The starting design is a 72-residue minibinder that lays three helices against the RNase III domain of ribonuclease 3 from Pseudomonas putida. All structures and binding outcomes described here are predicted rather than measured.

Target sequence: LAGLERKLGYTFKNQDQMLLALTHRSYAGRNNERLEFLGDAILNFVAGEALFERFPQAREGQLSRLRARLVKGETLARLARGFDLGDYLRLGSGELKSGGFRRESILADALEALIGAIYLDAD

Starting design: KRDWMSPREKRRKAAVLRVLIRAYRPGARALGVGVPTKRQADEILKDPGMSEAQAIALFAVDFQEFLDALEQ

The predicted pose of the binder on its target:
């Protein structure tokens, strides 16, 4: 896990939170779904803030479409692959055998969950 | 500049921004896309065909600017 922390540029004080963020629902009932929810909200906030400041003349529909494109699952999965995030996932045996460590939705959700976990751990 | 954020909130946002910069910046460089100017960004908004590479580059710049502001 130290290798992932170096790639992320964040060192967890509570490593259980990091491990939870990497835990898919196929692996355990205690998993990353709630952290993903929080991370999604955080990402949309900072992306929305950035778009709002950059495009003061844009209408809400334009901002919403652009934000969605910038934070969509395909984009997040690409970013997650840049961290080699698939190597750190905890997946149930069925999911692992089906190549879940490469699946876009799983990678995107884990990246968002890490964002949520970092937010909670940073102090 | 005034700042309504507590030191804790600043640290939390800064930690997130650092990770996002590390995520978004390499994607833009790998695709060979330069950072759009303000005028180019405004033109992209009018043209809904903005590429994913341009979108990634835009966020890397904005996130760095936000981080710099927090750490002043």
């Amino acid at each position: 896990l130290a290798g992932l922390e170096r790639k992320l540029g964040y060192t967890f004080k509570n490593q259980d939170q990091m491990l939870l963020a990497l835990t898919h629902r196929s692996y355990a009932g205690r998993n990353n779904e709630r952290l993903e929810f929080l991370g999604d909200a955080i990402l949309n906030f900072v992306a929305g803030e950035a778009l709002f400041e950059r495009f003061p003349q844009a209408r809400e529909g334009q901002l919403s479409r652009l934000r969605a494109r910038l934070v969509k699952g395909e984009t997040l999965a690409r970013l997650a692959r840049g961290f080699d995030l698939g190597d750190y996932l905890r997946l149930g045996s069925g999911e692992l055998k089906s190549g879940g460590f490469r699946r876009e939705s799983i990678l995107a959700d884990a990246l968002e969950a890490l964002i949520g976990a970092i937010y909670l751990d940073a102090d | 500049k005034r700042d309504w954020m507590s030191p804790r909130e600043k640290r939390r946002k800064a930690a997130v921004l650092r990770v996002l910069i590390r995520a978004y910046r390499p994607g833009a460089r790998a695709l060979g896309v330069g950072v759009p100017t303000k005028r180019q960004a405004d033109e992209i908004l009018k043209d809904p065909g903005m590429s994913e590479a341009q979108a990634i580059a835009l966020f890397a710049v904005d996130f760095q600017e936000f981080l710099d502001a927090l750490e002043q």

In binder helix 1, Val16, Val19, Leu20 and Ala23 cover a hydrophobic target surface that includes Leu8, Phe83, Ile115 and Tyr119. Helix 2 rests on target Phe55, and helix 3 sets Phe59 against target Ala47, Leu51 and Leu70. Substitutions are always in the binder and are made on the template, the best design so far.

The first variant changes Arg12 to Met, Glu52 to Lys, Ala55 to Phe and Asp62 to Phe, and predicted binding is about the same. Phe55 reaches target Leu66 and Arg69, while Phe62 trades a salt bridge with target Arg54 for packing. Met12 loses a hydrogen bond to the target Tyr119 backbone. Added nonpolar contact may offset the polar losses.

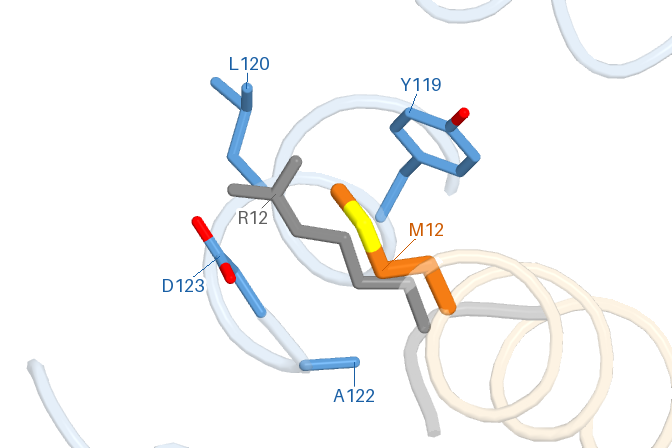
Arg12 to Met beside target Tyr119, Ala122 and Asp123, with the old side chain gray, the new one orange and target residues blue. These views use one predicted model apiece and draw its polar contacts as dashes; the text follows the consensus of the predictions, so the two can differ.

Changing Ala15 to Tyr, Pro48 to Trp, Glu52 to Asp and Phe59 to Tyr leaves the modelled interface comparable. Tyr59 still lies against target Leu51 and Leu70 and adds hydrogen bonds to the backbone of Leu66 and Arg67. Trp48 meets target Gln62 and Arg65 but loses the backbone bond to Arg69.

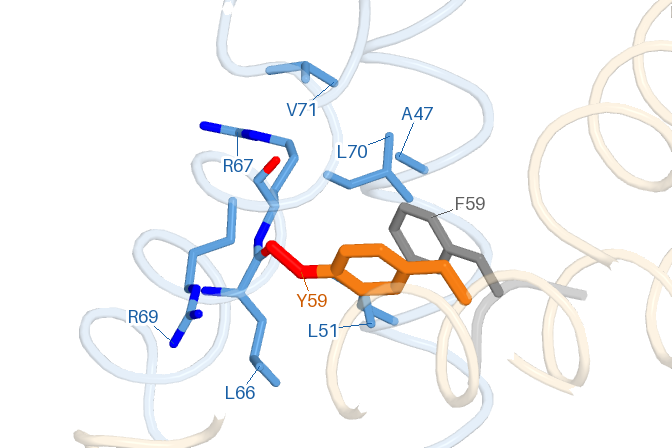
Phe59 to Tyr among target Leu51, Leu66, Arg67 and Leu70.

With Arg22 to Leu, Ala23 to Met and Glu52 to Phe, predicted affinity holds level. The longer Met23 extends to target Leu111, whereas Leu22 gives up arginine's hydrogen bond to the target Arg6 backbone and most of its packing. The binder also shifts on the target.

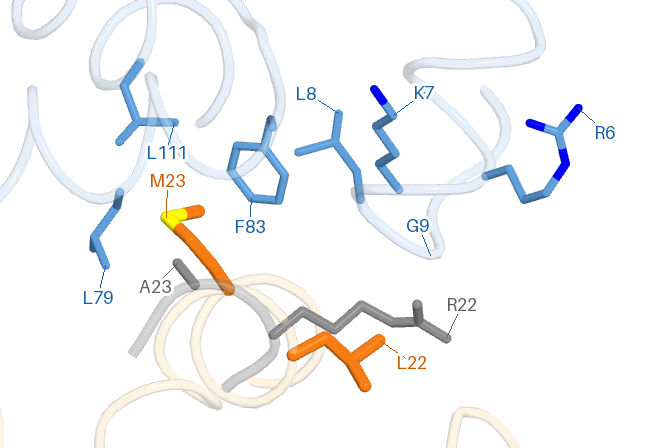
Arg22 to Leu and Ala23 to Met near target Arg6, Leu8, Phe83 and Leu111.

A variant combining Arg12 to Met, Ala15 to Phe and Asp62 to Glu is predicted to bind far more weakly. Its placement is too uncertain for contacts to explain why. Crowding at target Tyr10, where Ala15 sat, is a doubtful explanation because tyrosine was tolerated at position 15.

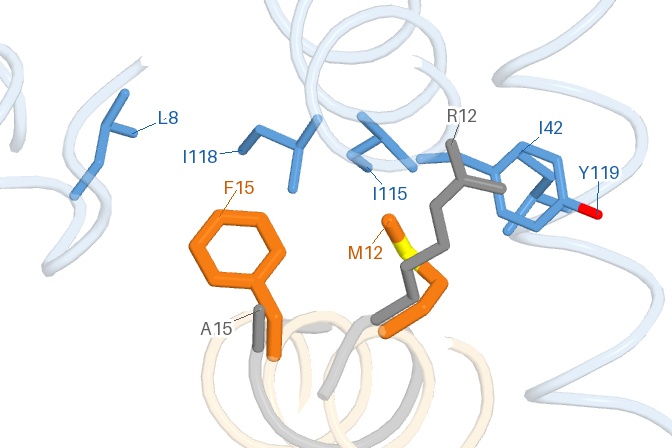
Arg12 to Met and Ala15 to Phe near target Leu8, Ile115 and Tyr119, with the old binder laid onto the new pose.

Substituting Val16 to Met, Leu45 to Phe, Glu52 to Thr and Asp62 to Trp makes little difference to predicted binding. Met16 adds contact with target Ile118, and Phe45 with target Leu63 and Leu66. Salt bridges to target Arg78 and Arg54 disappear with the two acids, perhaps cancelling any benefit.

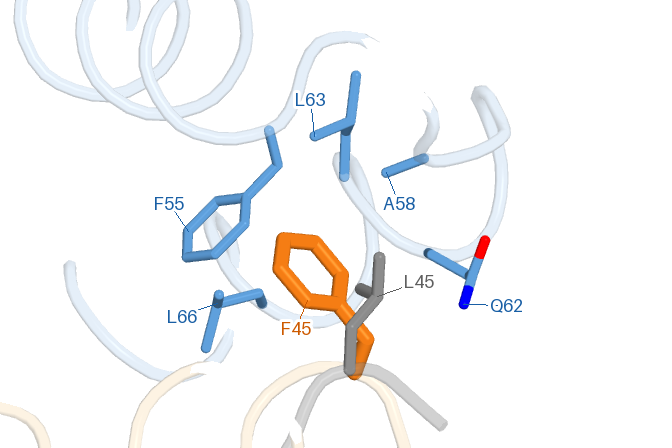
Leu45 to Phe beside target Phe55, Gln62, Leu63 and Leu66.

When the substitutions are Arg8 to Lys, Lys13 to Arg, Arg22 to Ile and Leu45 to Met, the modelled interface deteriorates. Both conservative swaps keep their salt bridges, and Met45 exchanges target Ala58 for Leu66. Ile22 retains only target Phe83, but Leu22 shed similar contacts without a net penalty, so the cause is unclear.

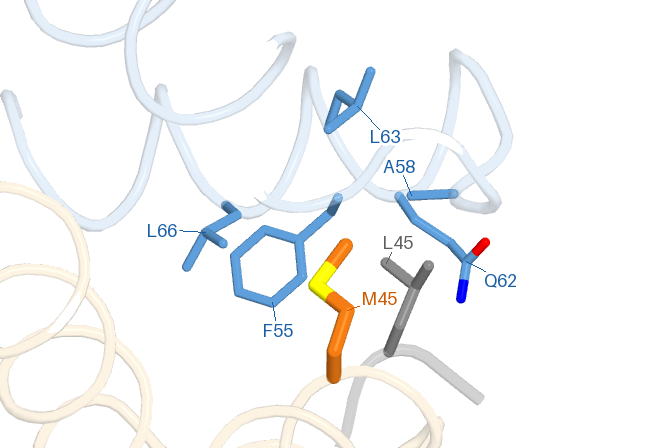
Leu45 to Met beside target Phe55, Ala58, Gln62 and Leu66.

Pairing Val19 to Trp with Phe59 to Val weakens predicted binding. Trp19 spreads onto target Phe83, Leu111 and Ile115, while Val59 no longer reaches target Ala47. Losing the ring may leave that hydrophobic site underfilled, although the bulky tryptophan could also contribute.

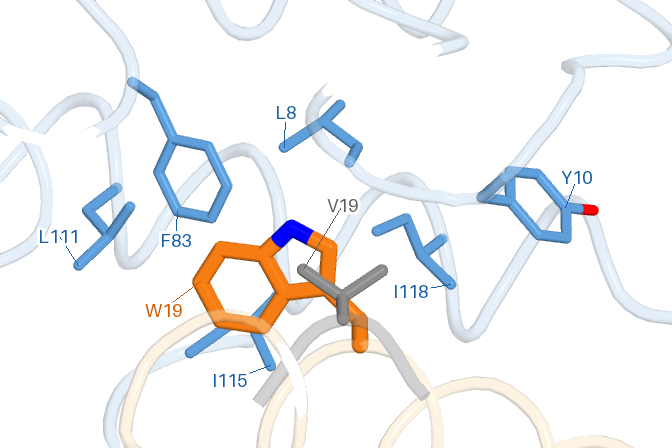
Val19 to Trp among target Leu8, Phe83, Leu111, Ile115 and Ile118.

Ala23 to Leu, Tyr24 to Trp and Phe59 to Ser together give a variant expected to bind more weakly. The binder shifts, Trp24 lacks tyrosine's hydrogen bond to the target Leu70 backbone, and the small, polar Ser59 only grazes the target. This again suggests that position 59 needs a large side chain.

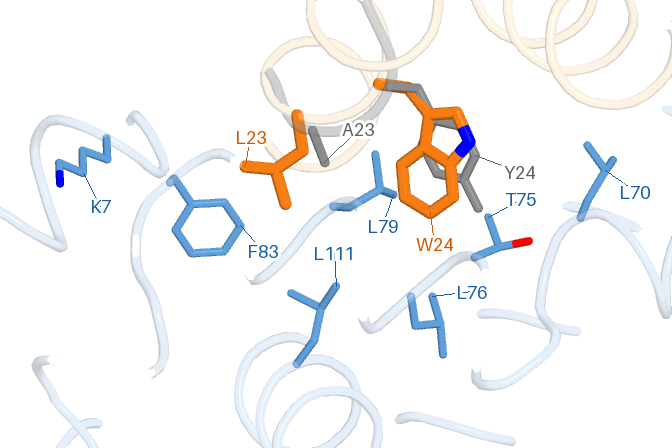
Tyr24 to Trp and Ala23 to Leu near target Leu70, Leu76, Leu79 and Phe83.

With Arg18 to Met, Ala41 to Asp and Leu45 to Ile, the modelled interface deteriorates slightly. All three positions keep their partners, so their contacts explain little. One possible cost is the charge of Asp41 against the nonpolar ring of target Phe55.

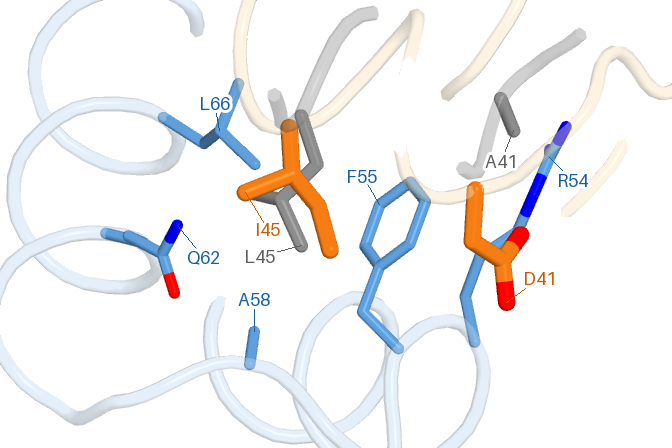
Leu45 to Ile and Ala41 to Asp beside target Arg54, Phe55, Ala58 and Gln62.

Changing Phe59 to Trp and Phe66 to Ile leaves predicted affinity essentially unaltered. Trp59 keeps target Ala47 and Leu70 and exchanges Leu51 for Val71, consistent with a site that accepts different aromatic rings. The smaller Ile66 retains only target Ala50. The starting design is still the template.

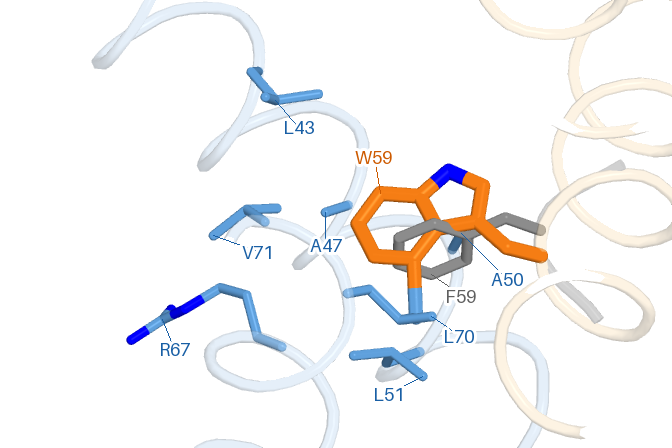
Phe59 to Trp among target Ala47, Leu51, Leu70 and Val71.

The variant carrying Lys13 to Leu, Leu45 to Ala and Phe63 to Leu is predicted to bind far more tightly and becomes the template. Yet all three positions lose contact: Leu13 cannot pair with target Glu49, Ala45 keeps only target Phe55, and Leu63 hardly reaches target Val46. Elsewhere, binder Arg2 takes over the Glu49 salt bridge and binder Leu17 meets Val46. The smaller side chains may let the binder settle differently, but no single substitution can be credited.

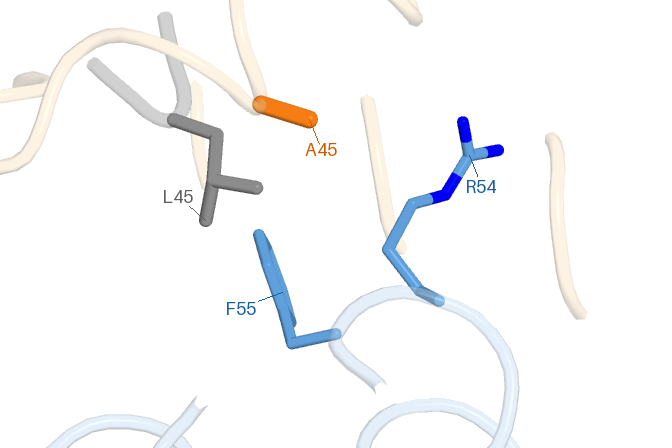
Leu45 to Ala beside target Arg54 and Phe55, with the old binder laid onto the new pose.

On this template, Trp4 to Asn, Ala45 to Phe, Met50 to Phe and Val61 to Phe lower predicted affinity. Phe45 regains target Ala58 and Gln62, but the bridge from binder Arg2 to target Glu49 is lost, as is some packing by binder Arg12. More contact at position 45 therefore need not mean a better interface.

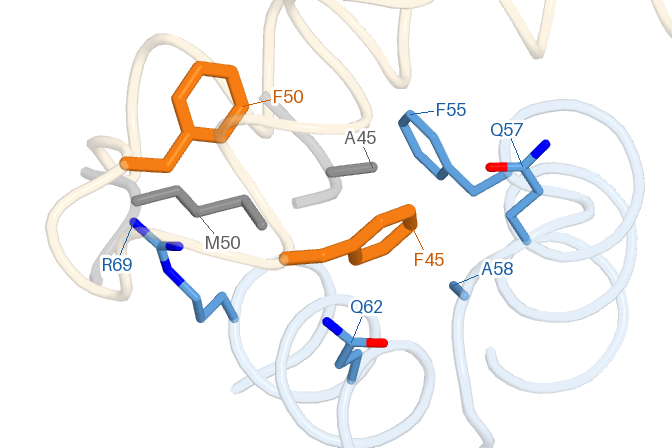
Ala45 to Phe and Met50 to Phe near target Phe55, Gln62 and Arg69, with the old binder laid onto the new pose.

Arg29 to Lys with Ile56 to Tyr has no clear effect on modelled binding. Position 29 makes no lasting target contact in either form. Tyr56 lies against target Thr75 and hydrogen bonds to Arg78, both of which isoleucine only brushed, but binder Leu31 loses its contact with that arginine.

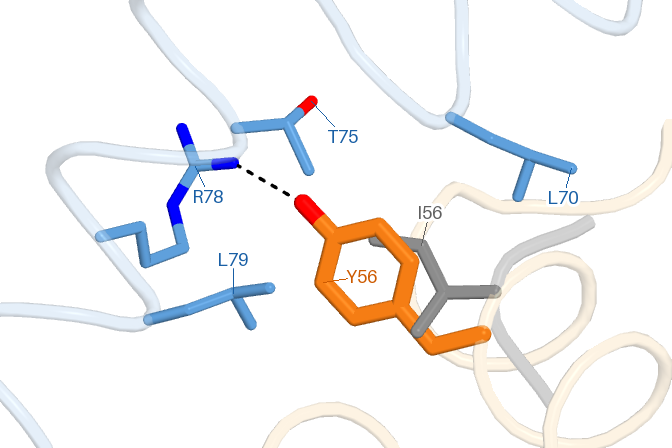
Ile56 to Tyr beside target Leu70, Thr75, Arg78 and Leu79.

After Arg12 to Met, Arg22 to Gln and Met50 to Leu, predicted binding again roughly matches the template. The arginines' hydrogen bonds to the target backbone vanish, which suggests they are dispensable. Met12 still covers target Tyr119, and Leu50 preserves methionine's contacts.

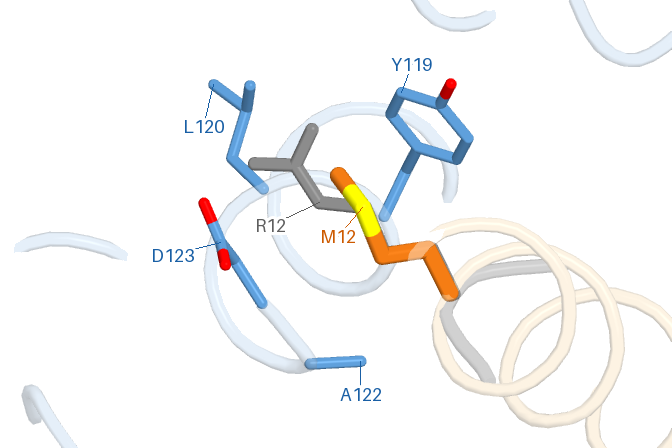
Arg12 to Met beside target Tyr119, Leu120, Ala122 and Asp123.

With Pro26 to Ile and Glu52 to Asp, the modelled interface improves, and both are carried forward. Proline made no stable contact, whereas Ile26 covers target Gly82 and Phe83 and may also suit the helix better. Asp52 forms salt bridges with target Arg69 and Lys72, releasing Thr75 and Arg78. Asp52 appeared earlier without a net gain, which points tentatively to Ile26.

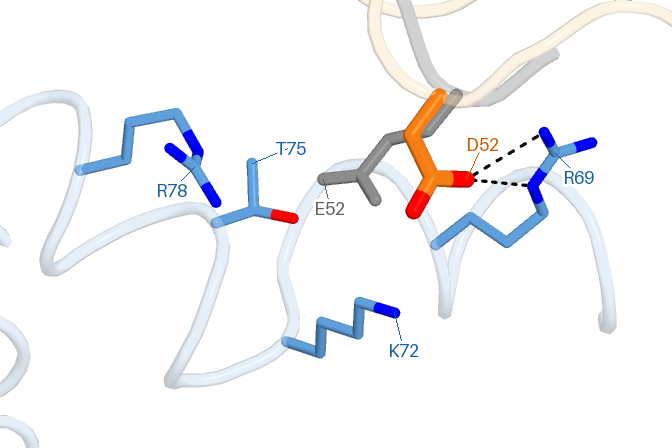
Glu52 to Asp among target Arg69, Lys72, Thr75 and Arg78.

Arg2 to Tyr, Met50 to Arg, Ser51 to Thr and Ile56 to Phe yield a variant predicted to bind slightly more tightly, and all four are kept. Tyr2 replaces the salt bridge to target Glu49 with a hydrogen bond, while binder Lys1 now pairs with that acid. Phe56 stays on target Thr75. Thr51 loses a backbone bond to target Arg69 and Arg50 brings a like charge near it, so the contacts do not clearly account for the gain.

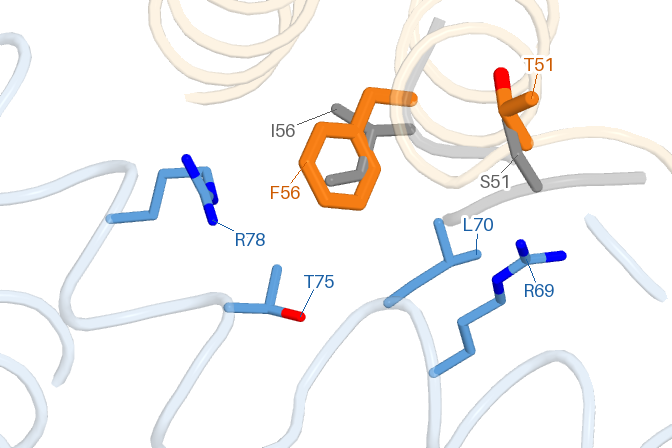
Ile56 to Phe and Ser51 to Thr near target Arg69, Leu70, Thr75 and Arg78.

This variant is the best overall, with a confidently modelled interface and far tighter predicted binding than the start. It carries Tyr2, Leu13, Ile26, Ala45, Arg50, Thr51, Asp52, Phe56 and Leu63.

Final design: KYDWMSPREKRRLAAVLRVLIRAYRIGARALGVGVPTKRQADEIAKDPGRTDAQAFALFAVDLQEFLDALEQ

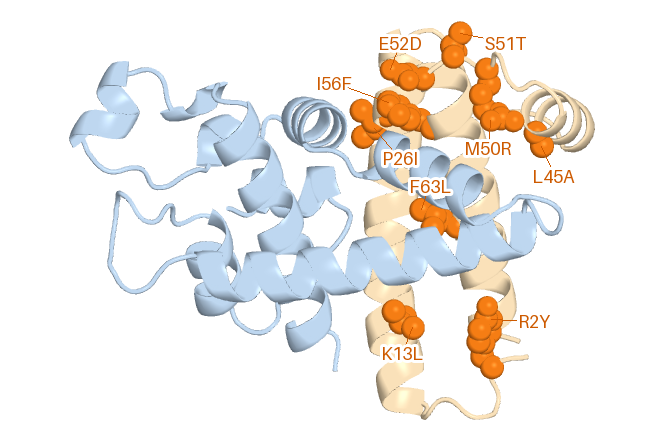
The final complex, with the target pale blue, the binder pale orange and side chains that differ from the start as orange spheres.

Against this target, the predictions favor a nonpolar face on binder helix 1, built from Val16, Val19, Leu20 and Ala23 and extended by Leu13, Leu17 and Ile26, with Tyr24 bonding to the target Leu70 backbone. They also favor an aromatic ring at binder position 59. Around this core, the best design places acids near target Arg69 and Arg54 and a base near target Glu49, although the acids proved replaceable in some combinations.

Extra bulk is not reliably rewarded, and the largest predicted gain comes with smaller residues at binder positions 45 and 63 alongside Leu13. The predictions argue against a small side chain at position 59 and, less firmly, against an acid at position 41 beside target Phe55. Because every variant combines substitutions, each of these preferences remains an inference.